# A nanobody against the methyltransferase RsmD

An arginine stood out on a β-strand of the target, where two acidic side chains of the starting nanobody met its positive charge. The target was RsmD from Bacillota, the 16S rRNA (guanine(966)-N(2))-methyltransferase. All structures and binding effects described here were computed, and none was measured.

Target sequence: MRVITGKARGRKLKDCPRKEVRPTSQRAKEGIFNKIGPFLEGKVFLDLFAGSGNIGIEAISRGAELCIFIEKNSECVKIIYENLKNTGLNDFARVYRMDVRKGLKEVHKEKILLDYIFMDPPYFKNFYVPVIEKINNYSLLKEKGILVVEHYKSIDLPEKINSLVKGEVKKYGDSWVTYYFKS

Starting nanobody: EVQLVESGGGLVQAGDSLRLSCTASGRTFSLAYTAWFRQAPGKEREFVSVIEKSDGSTDYADSVRGRFSISADSAKNTVYLQMNSLKPEDTAVYYCAVINVLLDDPEEYGDFVSHWGQGTQVTVSS

Folding the sequences together gives this model.
């Protein structure tokens, strides 16, 4: 996978060797950033289930002021660290090696508000809605913030979760991207 | 872009105290920990103490627990290491380090250091 745009354009990113569900395609990544940016100067980004950091690193490359990566797997955290070092973007990144639910609590405790939250959970039942509910309950998104959910086409996401309302759904083969906005 | 400036090292006698300072500049808001490491002549660099930026929690190597105290002044972006009851075996170059990975295992801090200071010499004569 390569960085598409910005400060680290063209740099190769190492992949996590242990993935339960397949990574965001280059096509899906392009589609996401065409919708939410192309440039993210001054924005604060949260990459949940970060894997290799592919999405969060793209956000920093496009000018995000801070990206927080939450990843439980130690091997993937080492990959994120290496990718950040090799792209020269480490000073714009903070990495939480922990379960996403614990990481969301830490973000809330530090009173960090996000312009964008990306999540691409592994294949588990009931994983999407409980995490989205925590995002809402902690009021983590800024007023005009966007939650971006990558999911398998067979996963049916609710039209509304508390104050978050489903907007556009973009389809990239078997991998779909659903956008949630604050009402 | 993060830069670290250490100060406060010197030559003292056993039983004396010293206070080290580490001031960070540049993009510091991504940092999770500030830590002190030390390297004695002919030995590997070893962990001394750490402070977590978010909640001020601290930890210490067993060899310094009860004698050393780490603290922070967030307004000055400065972390202090108060070293009391110094012993000759505390003689080392002391390094400030910053870490942007929030960990649940403190033994891994050295693996994720994003920036090292240049070091300050502490010499404790008997």
């Amino acid at each position: 996978m390569r960085v598409i745009t910005g400060k680290a354009r063209g740099r190769k990113l190492k992949d996590c060797p242990r993935k339960e569900v397949r990574p965001t395609s280059q096509r899906a990544k392009e589609g996401i950033f065409n919708k939410i940016g192309p440039f993210l100067e001054g924005k604060v980004f949260l990459d949940l289930f970060a894997g290799s950091g592919n999405i969060g690193i793209e956000a920093i490359s496009r000018g995000a002021e801070l990206c927080i990566f939450i990843e439980k797997n130690s091997e993937c955290v080492k990959i994120i660290y290496e990718n950040l070092k090799n792209t020269g973007l480490n000073d714009f990144a903070r990495v939480y090696r922990m379960d996403v639910r614990k990481g969301l609590k830490e973000v809330h405790k530090e009173k960090i508000l996000l312009d964008y939250i990306f999540m691409d959970p592994p294949y588990f039942k009931n994983f999407y809605v409980p995490v989205i509910e925590k995002i809402n309950n902690y009021s983590l998104l800024k007023e005009k913030g966007i939650l971006v959910v990558e999911h398998y086409k067979s996963i049916d996401l609710p039209e509304k979760i508390n104050s978050l309302v489903k907007g556009e759904v973009k389809k990239y083969g078997d991998s779909w991207v659903t956008y949630y906005f604050k009402s | 872009e993060v830069q670290l400036v250490e100060s406060g090292g010197g030559l003292v006698q056993a039983g004396d105290s010293l206070r080290l300072s580490c001031t960070a500049s540049g993009r510091t808001f991504s940092l999770a920990y500030t830590a002190w490491f030390r390297q004695a002549p002919g030995k590997e660099r070893e962990f001394v103490s750490v402070i977590e930026k978010s909640d001020g929690s601290t930890d210490y190597a067993d060899s310094v627990r009860g004698r050393f105290s780490i603290s922070a002044d967030s307004a000055k972006n400065t972390v202090y290491l108060q070293m009391n009851s110094l012993k000759p075996e505390d003689t080392a170059v002391y390094y400030c380090a910053v870490i942007n990975v929030l960990l649940d295992d403190p033994e891994e801090y050295g693996d994720f250091v994003s920036h090292w200071g240049q070091g300050t010499q502490v010499t404790v004569s008997s």

Numbering is sequential along each chain and follows no antibody scheme. All edits were made to the binder.

## Round 1

Tyrosine went in place of Arg27 in CDR1, and asparagine in place of Ser54 in CDR2. Arg27 had hydrogen-bonded to the backbone of target Glu65 and rested on target Phe92, while Ser54 lay against target Glu110. Applied to the starting binder, the pair was predicted to be highly detrimental to binding. No reliable complex emerged, and neither edit could be blamed alone.

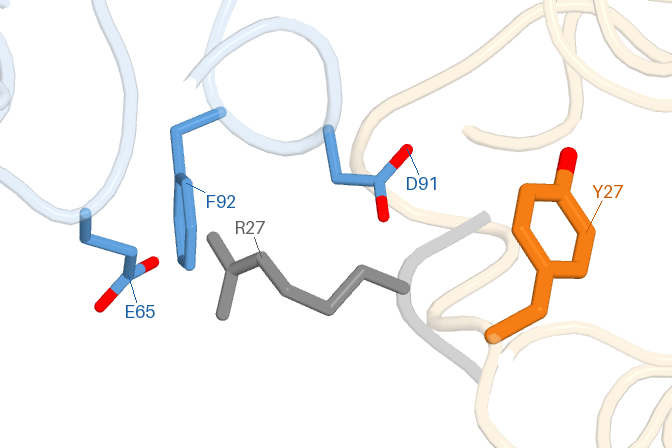
Tyrosine (orange) in place of Arg27 (gray), with target Glu65, Asp91 and Phe92 (blue). These views use one predicted model apiece and draw its polar contacts as dashes; the description keeps to bonds found in a majority of the models.

## Round 2

The edits were asparagine in place of Ser30 in CDR1 and valine in place of Phe112 in CDR3. Ser30 had hydrogen-bonded to target Asp91 and Arg94, and Phe112 had covered Val77, Lys78 and Tyr81 on a target helix. With both in place, the binder was expected to bind far worse than the running best. Its placement became uncertain. Valine may have covered too little of the helix, or asparagine crowded its site.

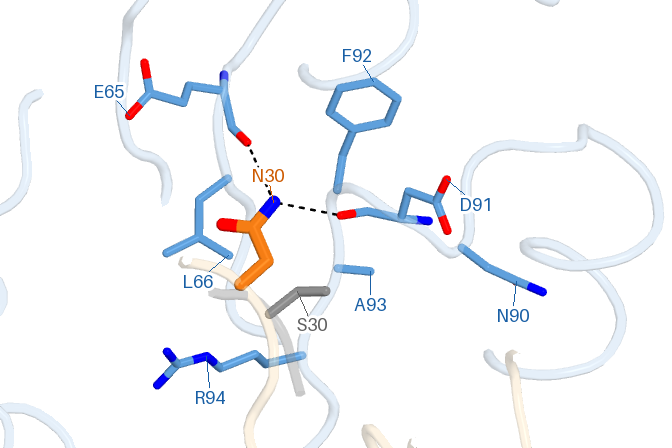
Asparagine in place of Ser30, with target residues including Asp91, Ala93 and Arg94.

## Round 3

Histidine went in place of Asn100 in CDR3, which had hydrogen-bonded to target Asn90 and Ala93 and paired backbones with target Val95. The variant was predicted to bind worse. His100 only grazed Val95, although binder Leu102 and Asp104 gained contact with target Glu106 and Met98, respectively. The ring probably could not reproduce the small amide's hydrogen bonds.

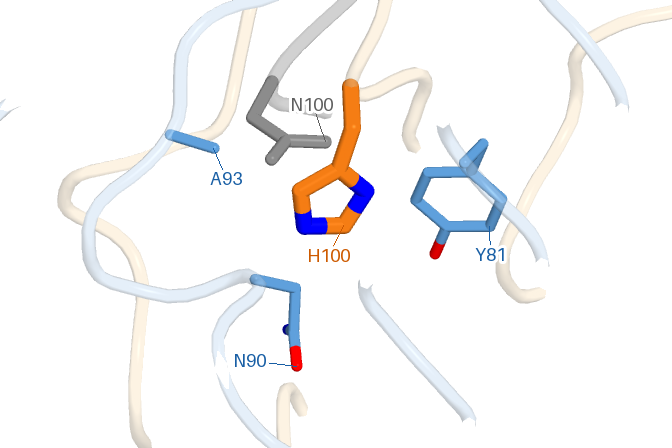
Histidine in place of Asn100, with target Tyr81, Asn90 and Ala93.

## Round 4

CDR3 received valine in place of Leu103 and arginine in place of Glu108. Both old residues had met target Arg97, the leucine by packing and the glutamate through a salt bridge. Under these edits, modelled affinity fell steeply. No dependable binding geometry remained. Repulsion between the arginines was a plausible cause, though it was not tested separately.

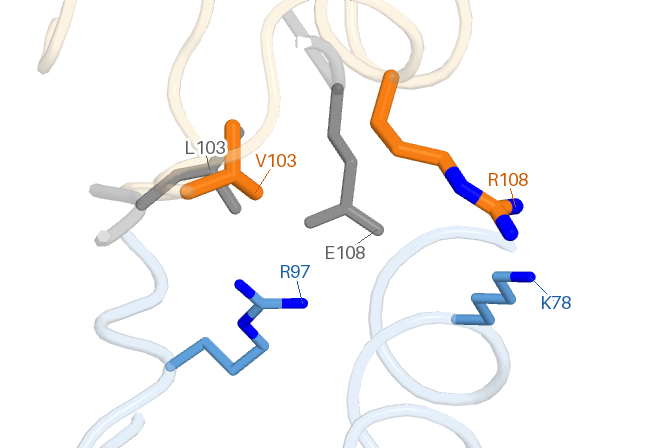
Valine in place of Leu103 and arginine in place of Glu108, with target Arg97.

## Round 5

Tyrosine went in place of Leu102 in CDR3, which had paired backbones with target Val95 and Arg97 and leaned on target Tyr96 and Met98. Applied to this binder, the edit was predicted to be strongly detrimental. The complex could not be modelled reliably, so no contacts explained why tyrosine fared badly in this sequence.

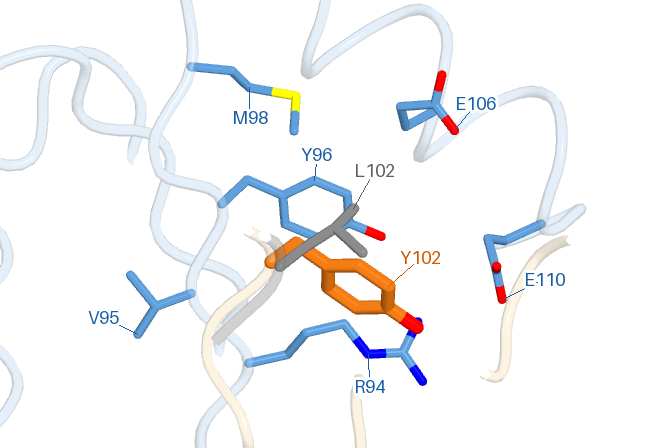
Tyrosine in place of Leu102, with target residues including Tyr96, Met98, Glu106 and Glu110.

## Round 6

CDR3 took glycine in place of Leu102 and leucine in place of Asp105. Leu102 had lain along the target strand, whereas Asp105 had only brushed target Arg97. With these in place, the binder was expected to bind much worse. It found no convincing position. Glycine may have removed packing and loosened the loop, but its share of the loss was unknown.

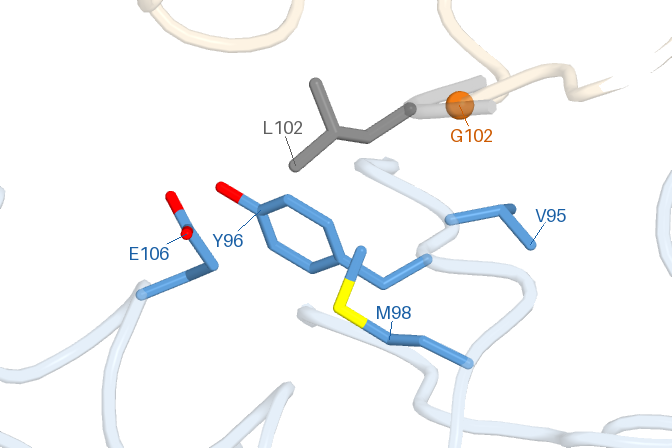
Glycine in place of Leu102, with target Val95, Tyr96, Met98 and Glu106.

## Round 7

Aspartate went in place of Glu108, a salt-bridge partner of target Arg97. The variant bound worse in the prediction. Asp108 kept no stable target contact, although binder Leu102 reached target Glu106, and binder Asp104 gained a backbone hydrogen bond to Arg97 and contact with target Met98. The charge was unchanged, so glutamate's extra length probably mattered.

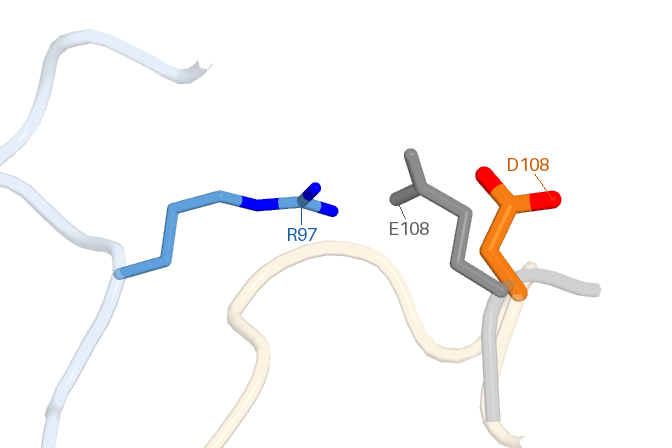
Aspartate in place of Glu108, with target Arg97.

## Round 8

The edits were tyrosine in place of Phe29 in CDR1 and isoleucine in place of Glu108. Phe29 had nestled against target Glu65 and Leu66, and Glu108 had paired with target Arg97. Under this combination, computed affinity dropped sharply. The interface was unresolved. Isoleucine could not form a salt bridge, which likely contributed, while the tyrosine's effect remained unknown.

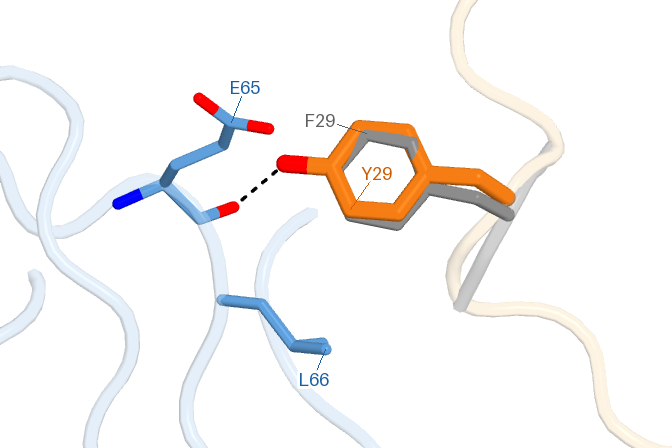
Tyrosine in place of Phe29, with target Glu65 and Leu66.

## Round 9

Proline went in place of Asp111, a CDR3 residue in only faint contact with target Tyr81. The edit was predicted to be very detrimental to binding. No trustworthy complex resulted. Proline restricts the backbone and may have distorted the loop beside binder Phe112.

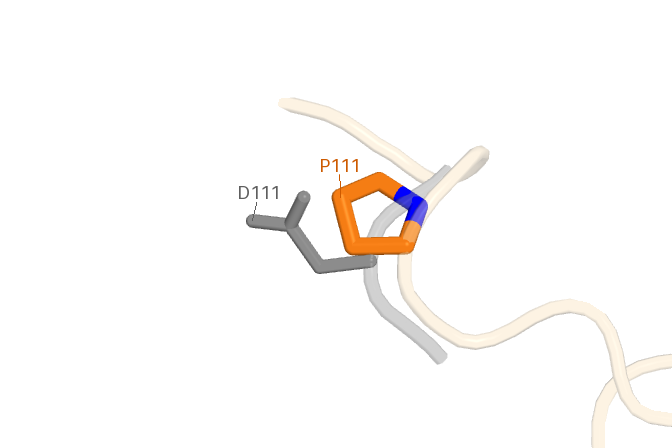
Proline in place of Asp111, with no target residue near enough to draw.

## Round 10

Tryptophan went in place of both Arg27 and Leu103. The former had contacted target Glu65 and Phe92, and the latter target Arg97. With both rings in place, the binder was expected to bind far worse, and the starting design remained the running best. The variant could not be placed with confidence, perhaps because of added bulk at either site.

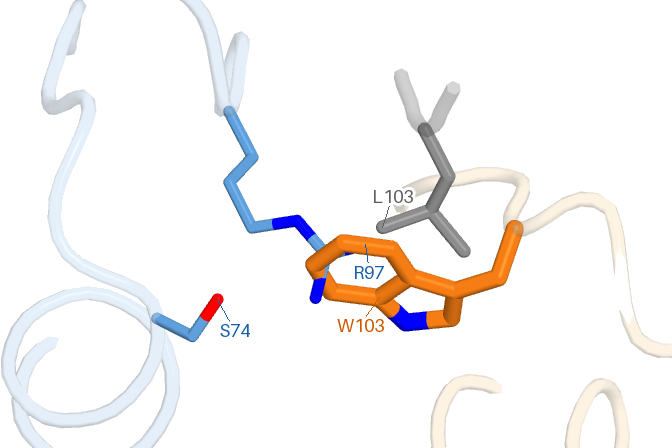
Tryptophan in place of Leu103, laid onto the earlier design's pose, with target Ser74 and Arg97.

## Round 11

Alanine went in place of Ser30, whose hydroxyl had bonded to the backbone of target Asp91 and whose backbone had bonded to target Arg94. The variant was predicted to bind better and became the running best. Ala30 gave up the first hydrogen bond, kept the second and settled against target Ala93. A small nonpolar group apparently suited this spot better than a hydroxyl, which is costly to strip of water.

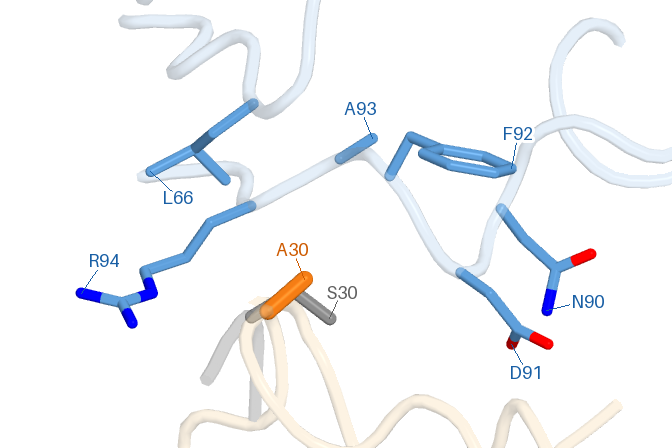
Alanine in place of Ser30, with target residues including Asp91, Ala93 and Arg94.

## Round 12

The running best, now carrying Ala30, received tyrosine in place of Glu108, the partner of target Arg97. Under this edit, predicted affinity went down. Tyr108 made no lasting target contact, and binder Ala30 lost its packing against target Ala93. New contacts from binder Leu102 to target Glu106 and binder Asp104 to target Met98 seemingly could not make up for the missing glutamate.

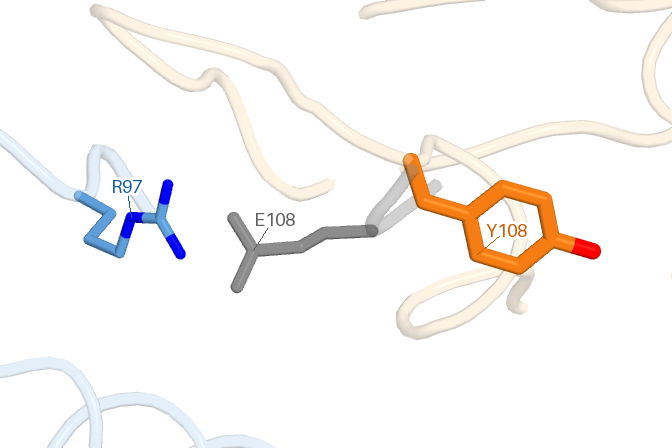
Tyrosine in place of Glu108, with target Arg97.

## Round 13

Tyrosine went in place of Phe112, which had lain across target Val77, Lys78 and Tyr81. Applied to the running best, the edit was predicted to be beneficial, and it was carried forward with Ala30. Tyr112 touched the same three residues, so the contacts did not explain the gain.

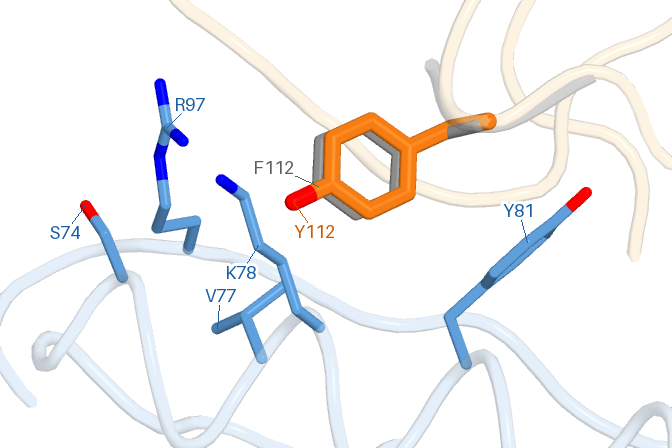
Tyrosine in place of Phe112, with target residues including Val77, Lys78 and Tyr81.

## Round 14

Aspartate in place of Glu108 was tried on the updated running best, where the glutamate still paired with target Arg97. With it in place, the binder was expected to bind worse, and Glu108 stayed. This time Asp108 kept the salt bridge, and binder Asn100 gained a hydrogen bond to target Asn90. The contacts alone did not explain the loss, though the longer glutamate may have formed the bridge with less strain.

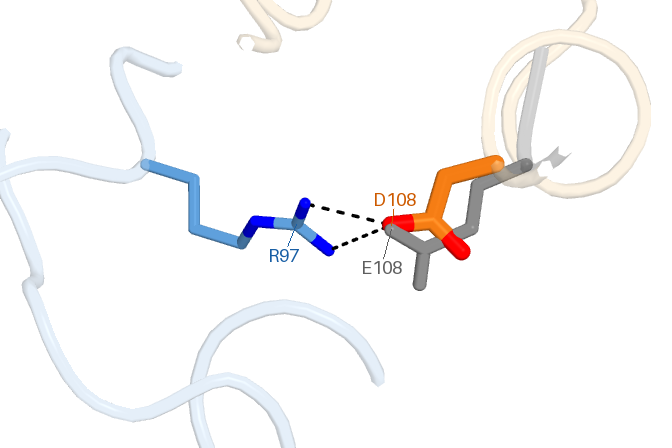
Aspartate in place of Glu108, shown with target Arg97.

## Round 15

Isoleucine went in place of Ala32 in CDR1, and tyrosine in place of Leu102. Ala32 had made no consistent target contact. Leu102 had touched target Arg94, Tyr96 and Met98 and paired backbones with target Val95 and Arg97. Under these edits, modelled affinity went up, and both were kept.

Ile32 packed against target Arg94 and Tyr96. Tyr102 retained the contacts with target Val95, Tyr96 and Met98, lost those with Arg94 and Arg97, and hydrogen-bonded to target Glu106 and Glu110. Binder Ser54 and Leu103 lost their packing against Glu110 and Arg97, respectively. Since Tyr102 alone had fared badly in round 5, its fit probably depended on Ile32, the earlier retained edits, or both.

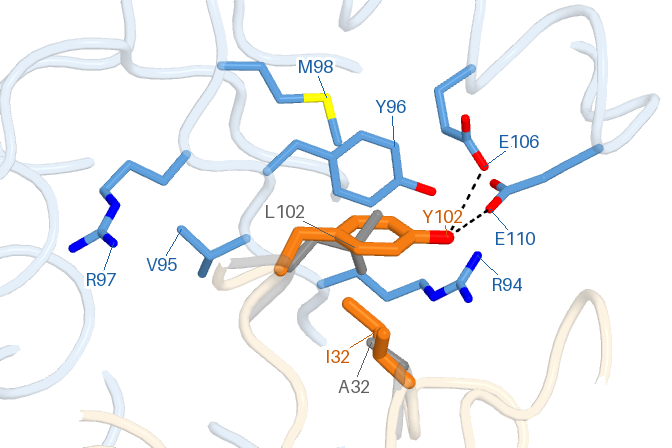
Tyrosine in place of Leu102 and isoleucine in place of Ala32, with target residues including Arg94, Tyr96, Glu106 and Glu110.

## The overall best

The best design carried Ala30, Ile32, Tyr102 and Tyr112, and was predicted to bind far better than the start.

Final sequence: EVQLVESGGGLVQAGDSLRLSCTASGRTFALIYTAWFRQAPGKEREFVSVIEKSDGSTDYADSVRGRFSISADSAKNTVYLQMNSLKPEDTAVYYCAVINVYLDDPEEYGDYVSHWGQGTQVTVSS

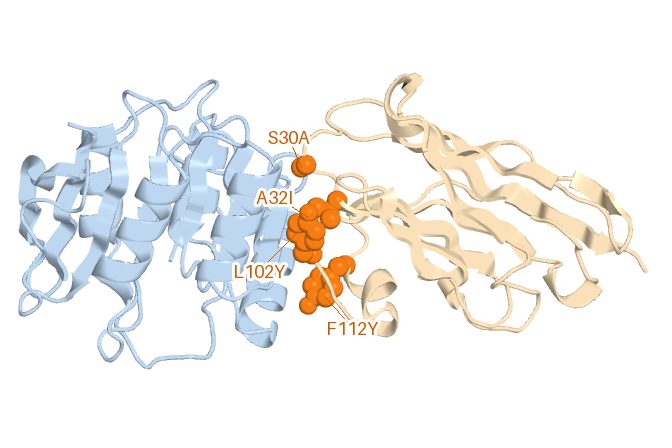
The final complex, with the target pale blue, the binder pale orange and the changed side chains as orange spheres.

## What this target wanted

The predictions favored a CDR3 paired with the target strand at Val95, with binder Asn100 supplying hydrogen bonds and binder Asp104 and Glu108 meeting target Arg97. They preferred an aromatic ring, best as tyrosine, at binder position 112 against the helix, and a small alanine at 30. Tyrosine at 102, reaching two target glutamates, was favored only alongside hydrophobic Ile32 and the other retained edits. Binder Arg27 and Phe29 covered the patch around target Glu65 and Leu66, though neither was tested alone.

The predictions disfavored histidine at binder position 100, proline at 111, and every design that replaced Glu108, even with aspartate.